Mutations in a minibinder designed against a YopX domain protein

The starting design was an 87-residue minibinder that laid its β-sheet against strands and loops of a bacterial YopX protein domain-containing protein. All structures and outcomes described here were predicted rather than measured, and real binding may differ.

Target sequence: MKYRGLTYNREKESYEWVYGLPSYGYATDEVAEIGTVYGDFKEIFPDTLGEQTPYRDKNGKEIYTGDIVALEVDGQIREFVVDKATVDREYNTLPNFEGDTVKVRLADVVIFRWIDPEGVIHQLLPCVNEAGVSDTAFMEIIGTVAERGVQESESKGEKQ

Starting binder sequence: MLEVHVKNVDGGFEVEVKEFEDPEFQESFQSLLSKVKETLPDIDFDEDTEVTILIDGDNIVVLVKKGDEKYVFQFNLKGKLIDFEKL

In silico complex, binder last:
Amino acid sequence: MKYRGLTYNREKESYEWVYGLPSYGYATDEVAEIGTVYGDFKEIFPDTLGEQTPYRDKNGKEIYTGDIVALEVDGQIREFVVDKATVDREYNTLPNFEGDTVKVRLADVVIFRWIDPEGVIHQLLPCVNEAGVSDTAFMEIIGTVAERGVQESESKGEKQ
Amino acid sequence: MLEVHVKNVDGGFEVEVKEFEDPEFQESFQSLLSKVKETLPDIDFDEDTEVTILIDGDNIVVLVKKGDEKYVFQFNLKGKLIDFEKL
Repeated sequence: MKYRGLTYNREKESYEWVYGLPSYGYATDEVAEIGTVYGDFKEIFPDTLGEQTPYRDKNGKEIYTGDIVALEVDGQIREFVVDKATVDREYNTLPNFEGDTVKVRLADVVIFRWIDPEGVIHQLLPCVNEAGVSDTAFMEIIGTVAERGVQESESKGEKQ
Repeated sequence: MLEVHVKNVDGGFEVEVKEFEDPEFQESFQSLLSKVKETLPDIDFDEDTEVTILIDGDNIVVLVKKGDEKYVFQFNLKGKLIDFEKL
């Protein structure tokens, strides 16, 4: 599983994504560096850390948490933020469960979050159809939360 | 969401995946079912044991029903057990 984070390249005077394995800072839970496959360690901005998901977009690019993906629905573009969450699922499986509804809580689930024009939060789980095609094959990565600079001062983002 | 039904037979599991003829799926499900059986050593997996495999997002959910007892297993797509719960 790969991780990524933004680093600042002083020679190029630009921000760059670094991909690899996380390395934690001294006495902290924050990831301070990414170790690349070349044995380099790059210091990153910890709030830009993203995890590889098992999904790829329509262009075959790997989707990471923190990506913003676009999907056309009914002639309109919807933008989703890719994240991980605990979700509640309800399954109605027949004939094995004879019409019983099974309610489960799934941990560490990759979700695609969309906020509609009314402000309602929707969390979607992509499906893989019978032909093996993922819903994400119709989505396109259009940016990241980190690059859009959407950092608002609220009293703890963990509530989302 | 894909739903797969499992039939318990002597010496193993028979997966009824008539819409899927991918042998790699069959081998993966047998590995998952073996982990489920090992986690529930006190449960007899016989014809009264109902097992359903669900592929839901980036998770494989295995539901086991034996009489009034229900169990839920959560695996990632690589077959690693994420969580296990008796309902």

On binder strand 4, Val51 and Thr52 hydrogen-bonded to target Asn96, Leu54 lay against target Tyr91 and Thr93, and Asp56 engaged target Arg89 and Tyr91. Binder Asp58, in the next loop, nestled among target Pro54, Tyr55 and Val110. Strands 5 and 6 covered target Phe97, Val102, Val104 and Leu106. Each mutant was made from, and compared with, the best design so far, termed the baseline. All mutations were in the binder.

The first mutant combined Asn59→Trp, Lys65→Ile and Gln74→Met, and it ranked far lower than the starting design. Asn59 had grazed target Ala107 and Val109, Lys65 had rested on target Phe97 and paired with Asp100, and Gln74 had contacted target Leu106 while hydrogen-bonding to the Ala107 backbone. The mutant could not be placed reliably on the target, so its contacts could not be compared. The mutations were discarded.

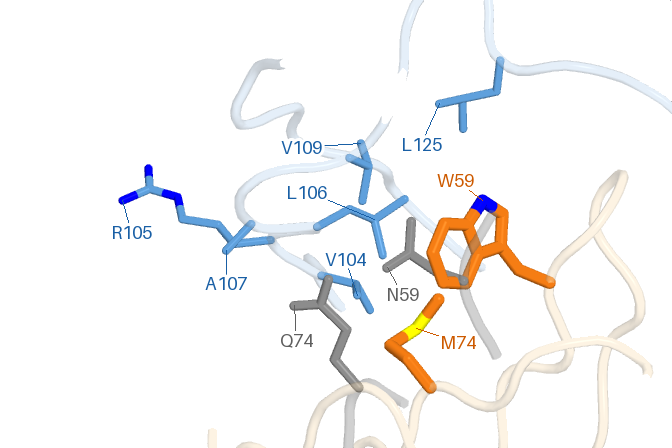
Gln74→Met and Asn59→Trp are shown near target Leu106, Ala107 and Val109, with old side chains in gray, new ones in orange and target residues in blue. The close-ups each come from a single predicted structure, whose polar contacts are dashed; the discussion ignores those that don't recur across predictions.

Leu54→Ile left predicted affinity about the same. Leucine had touched target Tyr91 and Thr93, whereas isoleucine touched only Tyr91, suggesting that the Thr93 contact was dispensable. Leucine was retained.

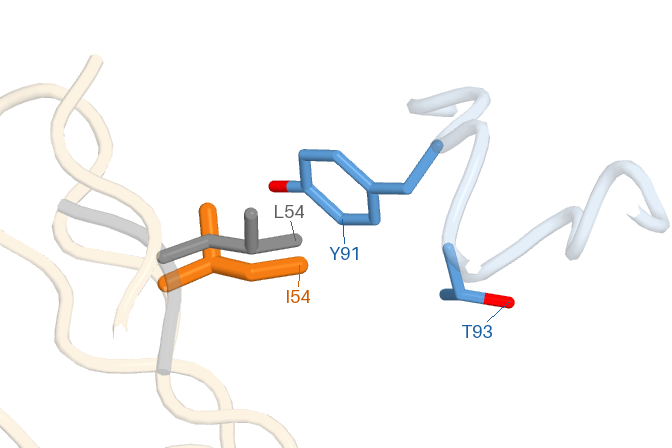
Leu54→Ile is shown beside target Tyr91 and Thr93.

Phe25→Tyr was computed to be neutral and was not kept. This position in helix 1 made no lasting contact with the target, with or without the added hydroxyl.

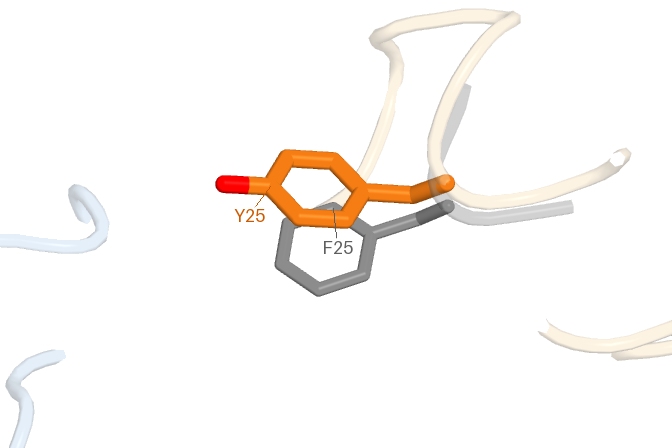
Phe25→Tyr is shown with no target residue near enough to draw.

Glu3→Gln, Asn8→Val and Lys65→Arg together gave a predicted gain in affinity. On strand 1, Glu3 had only brushed target Thr93 and Leu94, but glutamine hydrogen-bonded to the Leu94 backbone. Its amide can donate a hydrogen bond, which a charged carboxylate cannot. Position 8, on strand 2, stayed out of the interface. On strand 5, arginine preserved the contact with target Phe97 but lacked lysine's salt bridge to Asp100. The new hydrogen bond may have contributed, although no mutation was tested alone. All three entered the baseline.

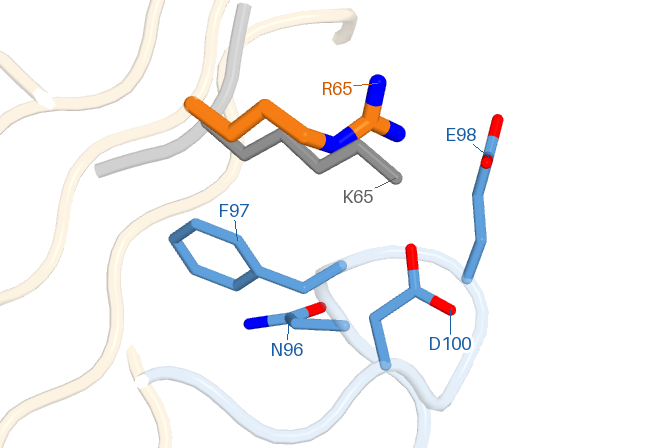
Lys65→Arg is shown with target Asn96, Phe97, Glu98 and Asp100.

With Glu19→Asp, Leu54→Phe and Asp56→Asn, predicted affinity decreased sharply. Asn56 still hydrogen-bonded to target Tyr91 but no longer packed against it and, being neutral, lost the salt bridge to Arg89. Phe54 met target Tyr91 as leucine had, while loop residue 19, formerly in marginal contact with target Glu130, now held a like charge near it. Binder Val61 lost contact with target Tyr91 and Leu106, and new contacts elsewhere with target Val102 and Arg105 evidently did not compensate. Poorer charge pairing was a plausible cause, but the three effects could not be separated. The baseline stood.

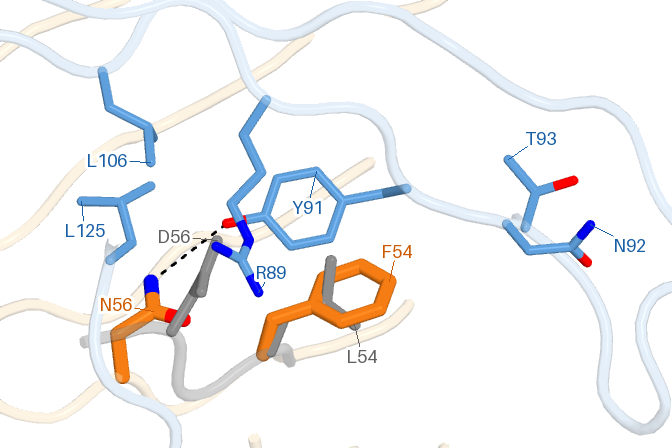
Asp56→Asn and Leu54→Phe are shown near target Arg89, Tyr91 and Thr93.

The mutant carrying Thr52→His, Val64→Phe and Arg65→Ile ranked level with the baseline. His52 stayed against target Thr93 but lost threonine's hydrogen bond to Asn96. Position 64 gave up a faint contact with target Phe97, and Ile65 left that ring and only skimmed Thr93 and Val102. Binder Glu24 gained a contact with target Pro54. The lost interactions were presumably minor or offset, and none of the mutations was adopted.

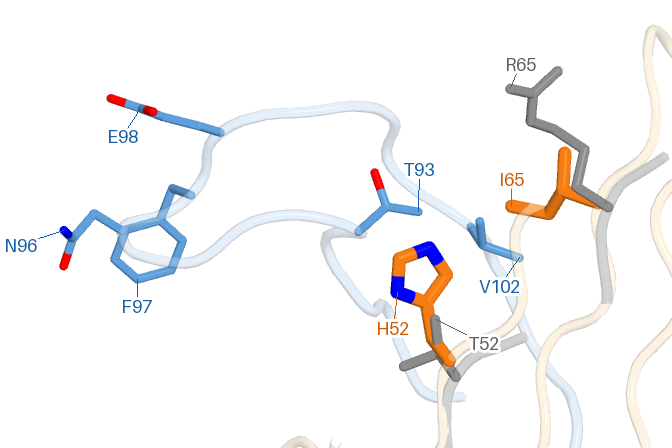
Thr52→His and Arg65→Ile are shown with target Thr93, Asn96, Phe97 and Val102.

Asn59→His, on strand 5, made no appreciable difference to predicted binding. Histidine rested on target Val109, which asparagine had scarcely reached, and contacts appeared elsewhere with target Tyr55 and Glu130. However, binder Val61 left target Leu106, and the hydrogen bond from binder Gln74 moved from the backbone of target Ala107 to that of Arg105. The mutation was not carried forward.

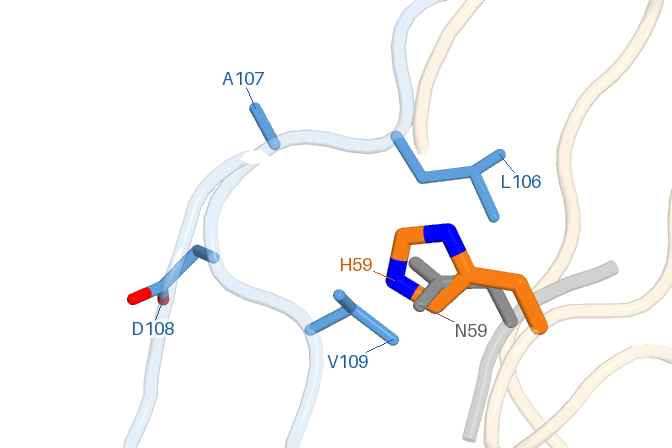
Asn59→His is shown beside target Leu106, Ala107, Asp108 and Val109.

For Thr52→Val, predicted affinity was essentially unchanged. Valine resembles threonine in shape but has no hydroxyl, and it exchanged the contact with target Thr93 and the hydrogen bond to Asn96 for packing against Asn96 and Phe97. Binder Gln3 now touched target Thr93 and binder His5 bonded to target Asn96, so neighbors may have filled in. Threonine remained.

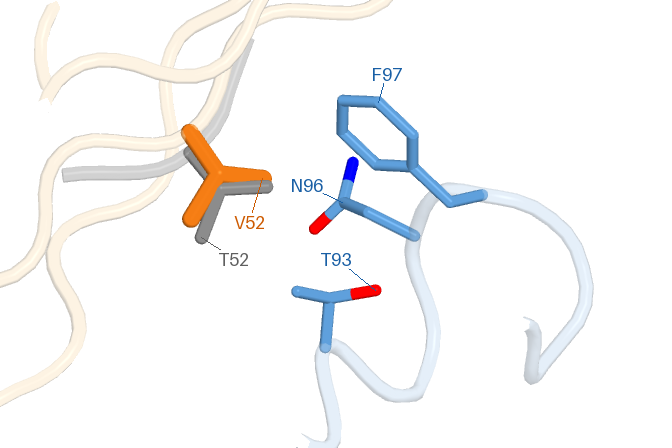
Thr52→Val is shown with target Thr93, Asn96 and Phe97.

Gln74→Met alone was predicted to weaken binding greatly. Methionine on strand 6 still lay against target Leu106, but it could not reproduce glutamine's hydrogen bond to the Ala107 backbone. Binder Val61 also lost target Leu106, while binder Leu63 gained target Thr93. Because Val61 had lost the same contact without penalty in the Asn59→His mutant, the missing hydrogen bond was the likelier cause: covering a polar backbone group without supplying a partner is generally costly. This mutation may also have accounted for much of the first mutant's decline, and it was rejected.

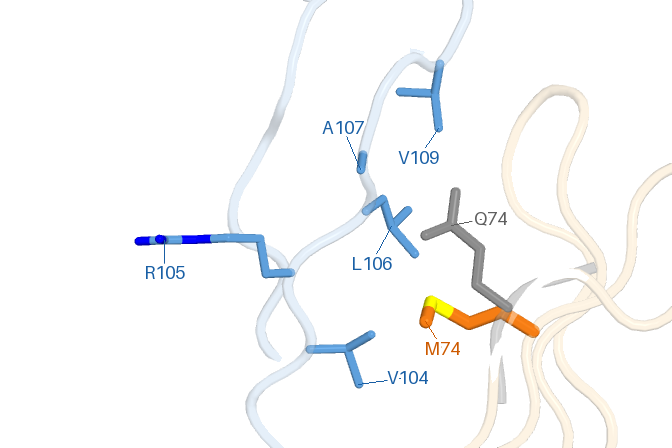
Gln74→Met is shown near target Arg105, Leu106 and Ala107.

Leu2→Met, Glu50→Gln and Leu54→His produced neither a predicted gain nor a loss. Position 2, on strand 1, lost contact with target Val128. On strand 4, Glu50 had touched target Asn96 and bonded to the Phe97 backbone, whereas Gln50 lay against Leu94. His54 maintained contact with target Tyr91 and added a hydrogen bond to the Asn92 backbone, suggesting that position 54 could accept a polar ring, at least in this combination. The baseline was retained.

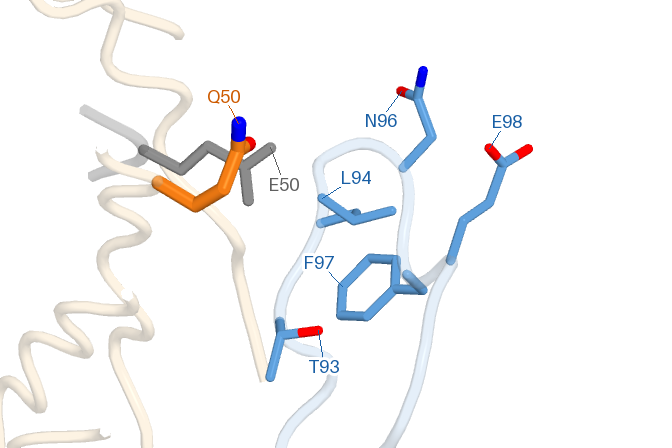
Glu50→Gln is shown with target Leu94, Asn96, Phe97 and Glu98.

Asn59→Ala increased predicted affinity. Asparagine had made only glancing contact with target Val109, and alanine was similarly light against Leu106 and Val109. The adjacent binder Asp58, however, now packed against target Val109, while binder Val61 lost Leu106. A smaller side chain may have let the neighboring loop settle closer. That would fit the lack of benefit from histidine, although the contacts did not establish the cause. Ala59 joined the baseline.

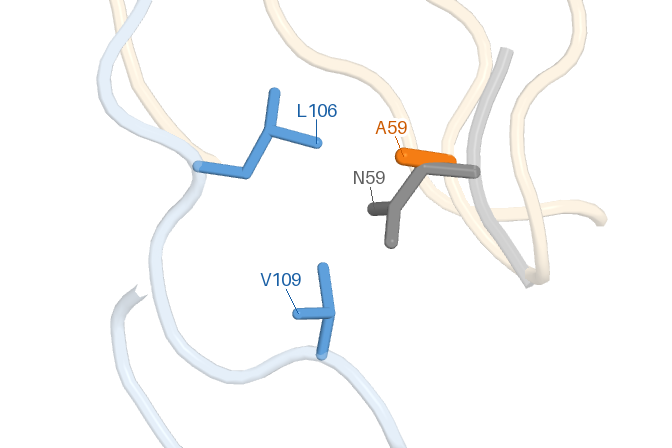
Asn59→Ala is shown beside target Leu106 and Val109.

Phe25→Tyr, repeated on the new baseline, again ranked about the same. Neither ring engaged the target consistently, and phenylalanine stayed.

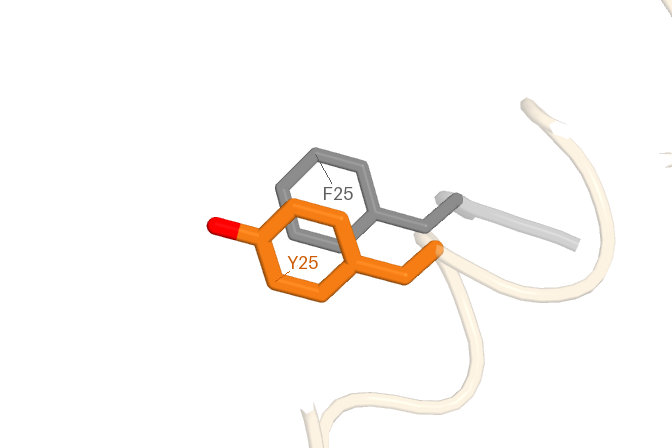
Phe25→Tyr is shown without target residues, none being close enough.

Val15→Leu, on strand 3, had little effect on predicted affinity. Neither residue made a persistent target contact. Binder His5 took over from Gln3 in bonding to the backbone of target Leu94 and also bonded to Asn96, an apparently even exchange. The mutation was set aside.

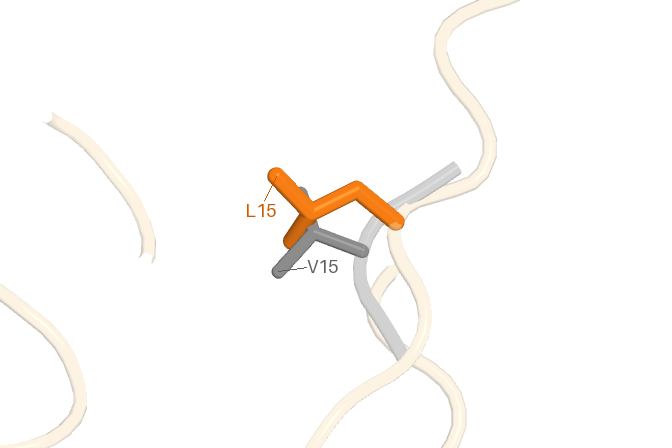
Val15→Leu is shown with no target residue within drawing range.

His5→Leu was computed to be neither favorable nor unfavorable. In this binder loop, histidine had lightly touched target Leu94 and Pro95, and leucine sat more fully against Pro95. The extra nonpolar contact seemed to add little, and histidine was kept.

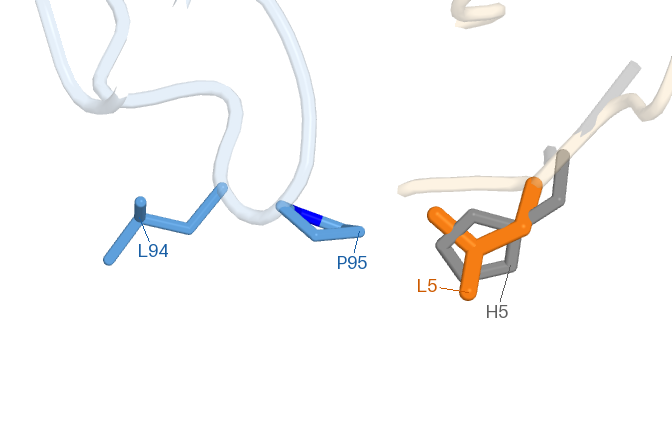
His5→Leu is shown beside target Leu94 and Pro95.

Leu54→Ala, Gln74→Asp and Leu77→Ala brought a large predicted loss of affinity. Ala54 and the loop residue Ala77 still reached target Tyr91 and Pro54, respectively, but offered less nonpolar surface than leucine. Asp74, shorter than glutamine and charged, touched target Leu106 but lost both packing and hydrogen bonding with Ala107. The binder shifted on the target, with Gln3 changing partners and Glu50 leaving target Asn96 and Phe97. The result agreed with the earlier sensitivity of position 74, although the alanines may have contributed. These mutations were discarded.

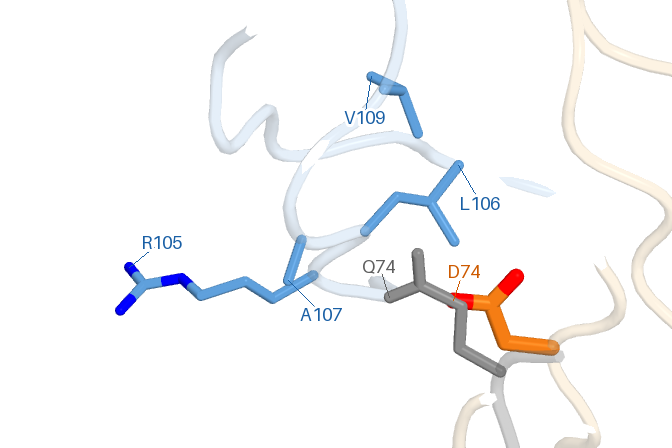
Gln74→Asp is shown with target Arg105, Leu106, Ala107 and Val109.

The best design overall carried Glu3→Gln, Asn8→Val, Asn59→Ala and Lys65→Arg. It ranked far higher than the starting design, and its interface was predicted with confidence. In this model, binder Arg65 lay against target Phe97 and formed a salt bridge with Glu98.

Final binder sequence: MLQVHVKVVDGGFEVEVKEFEDPEFQESFQSLLSKVKETLPDIDFDEDTEVTILIDGDAIVVLVRKGDEKYVFQFNLKGKLIDFEKL

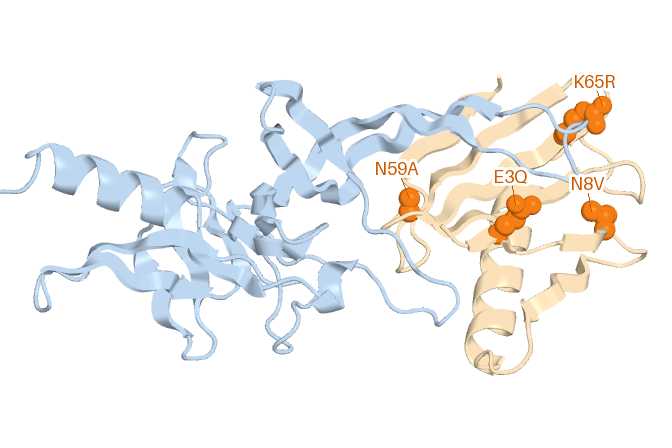
The final complex is shown with the target in pale blue, the binder in pale orange and side chains that differ from the start as orange spheres.

Overall, the predictions favored a binder sheet that covered the target's nonpolar side chains while satisfying nearby polar groups. The clearest preference was for glutamine at binder position 74, bonded to the target backbone at Ala107. Alanine was preferred at 59. On evidence from combined mutations only, the predictions also favored an acidic residue at 56 facing target Arg89, and Gln3 together with Val8 and Arg65. Binder Asp58, Leu63 and Val72 carried further contacts, with target Tyr55, Phe97 and Val104 respectively, but were never varied. Position 54 accepted medium-sized side chains against target Tyr91, and substitutions at 5, 15, 25 and 52 made little difference. The predictions argued against removing the hydrogen-bonding amide at 74 and, less certainly, against neutralizing Asp56 or trimming Leu54 and Leu77 to alanine.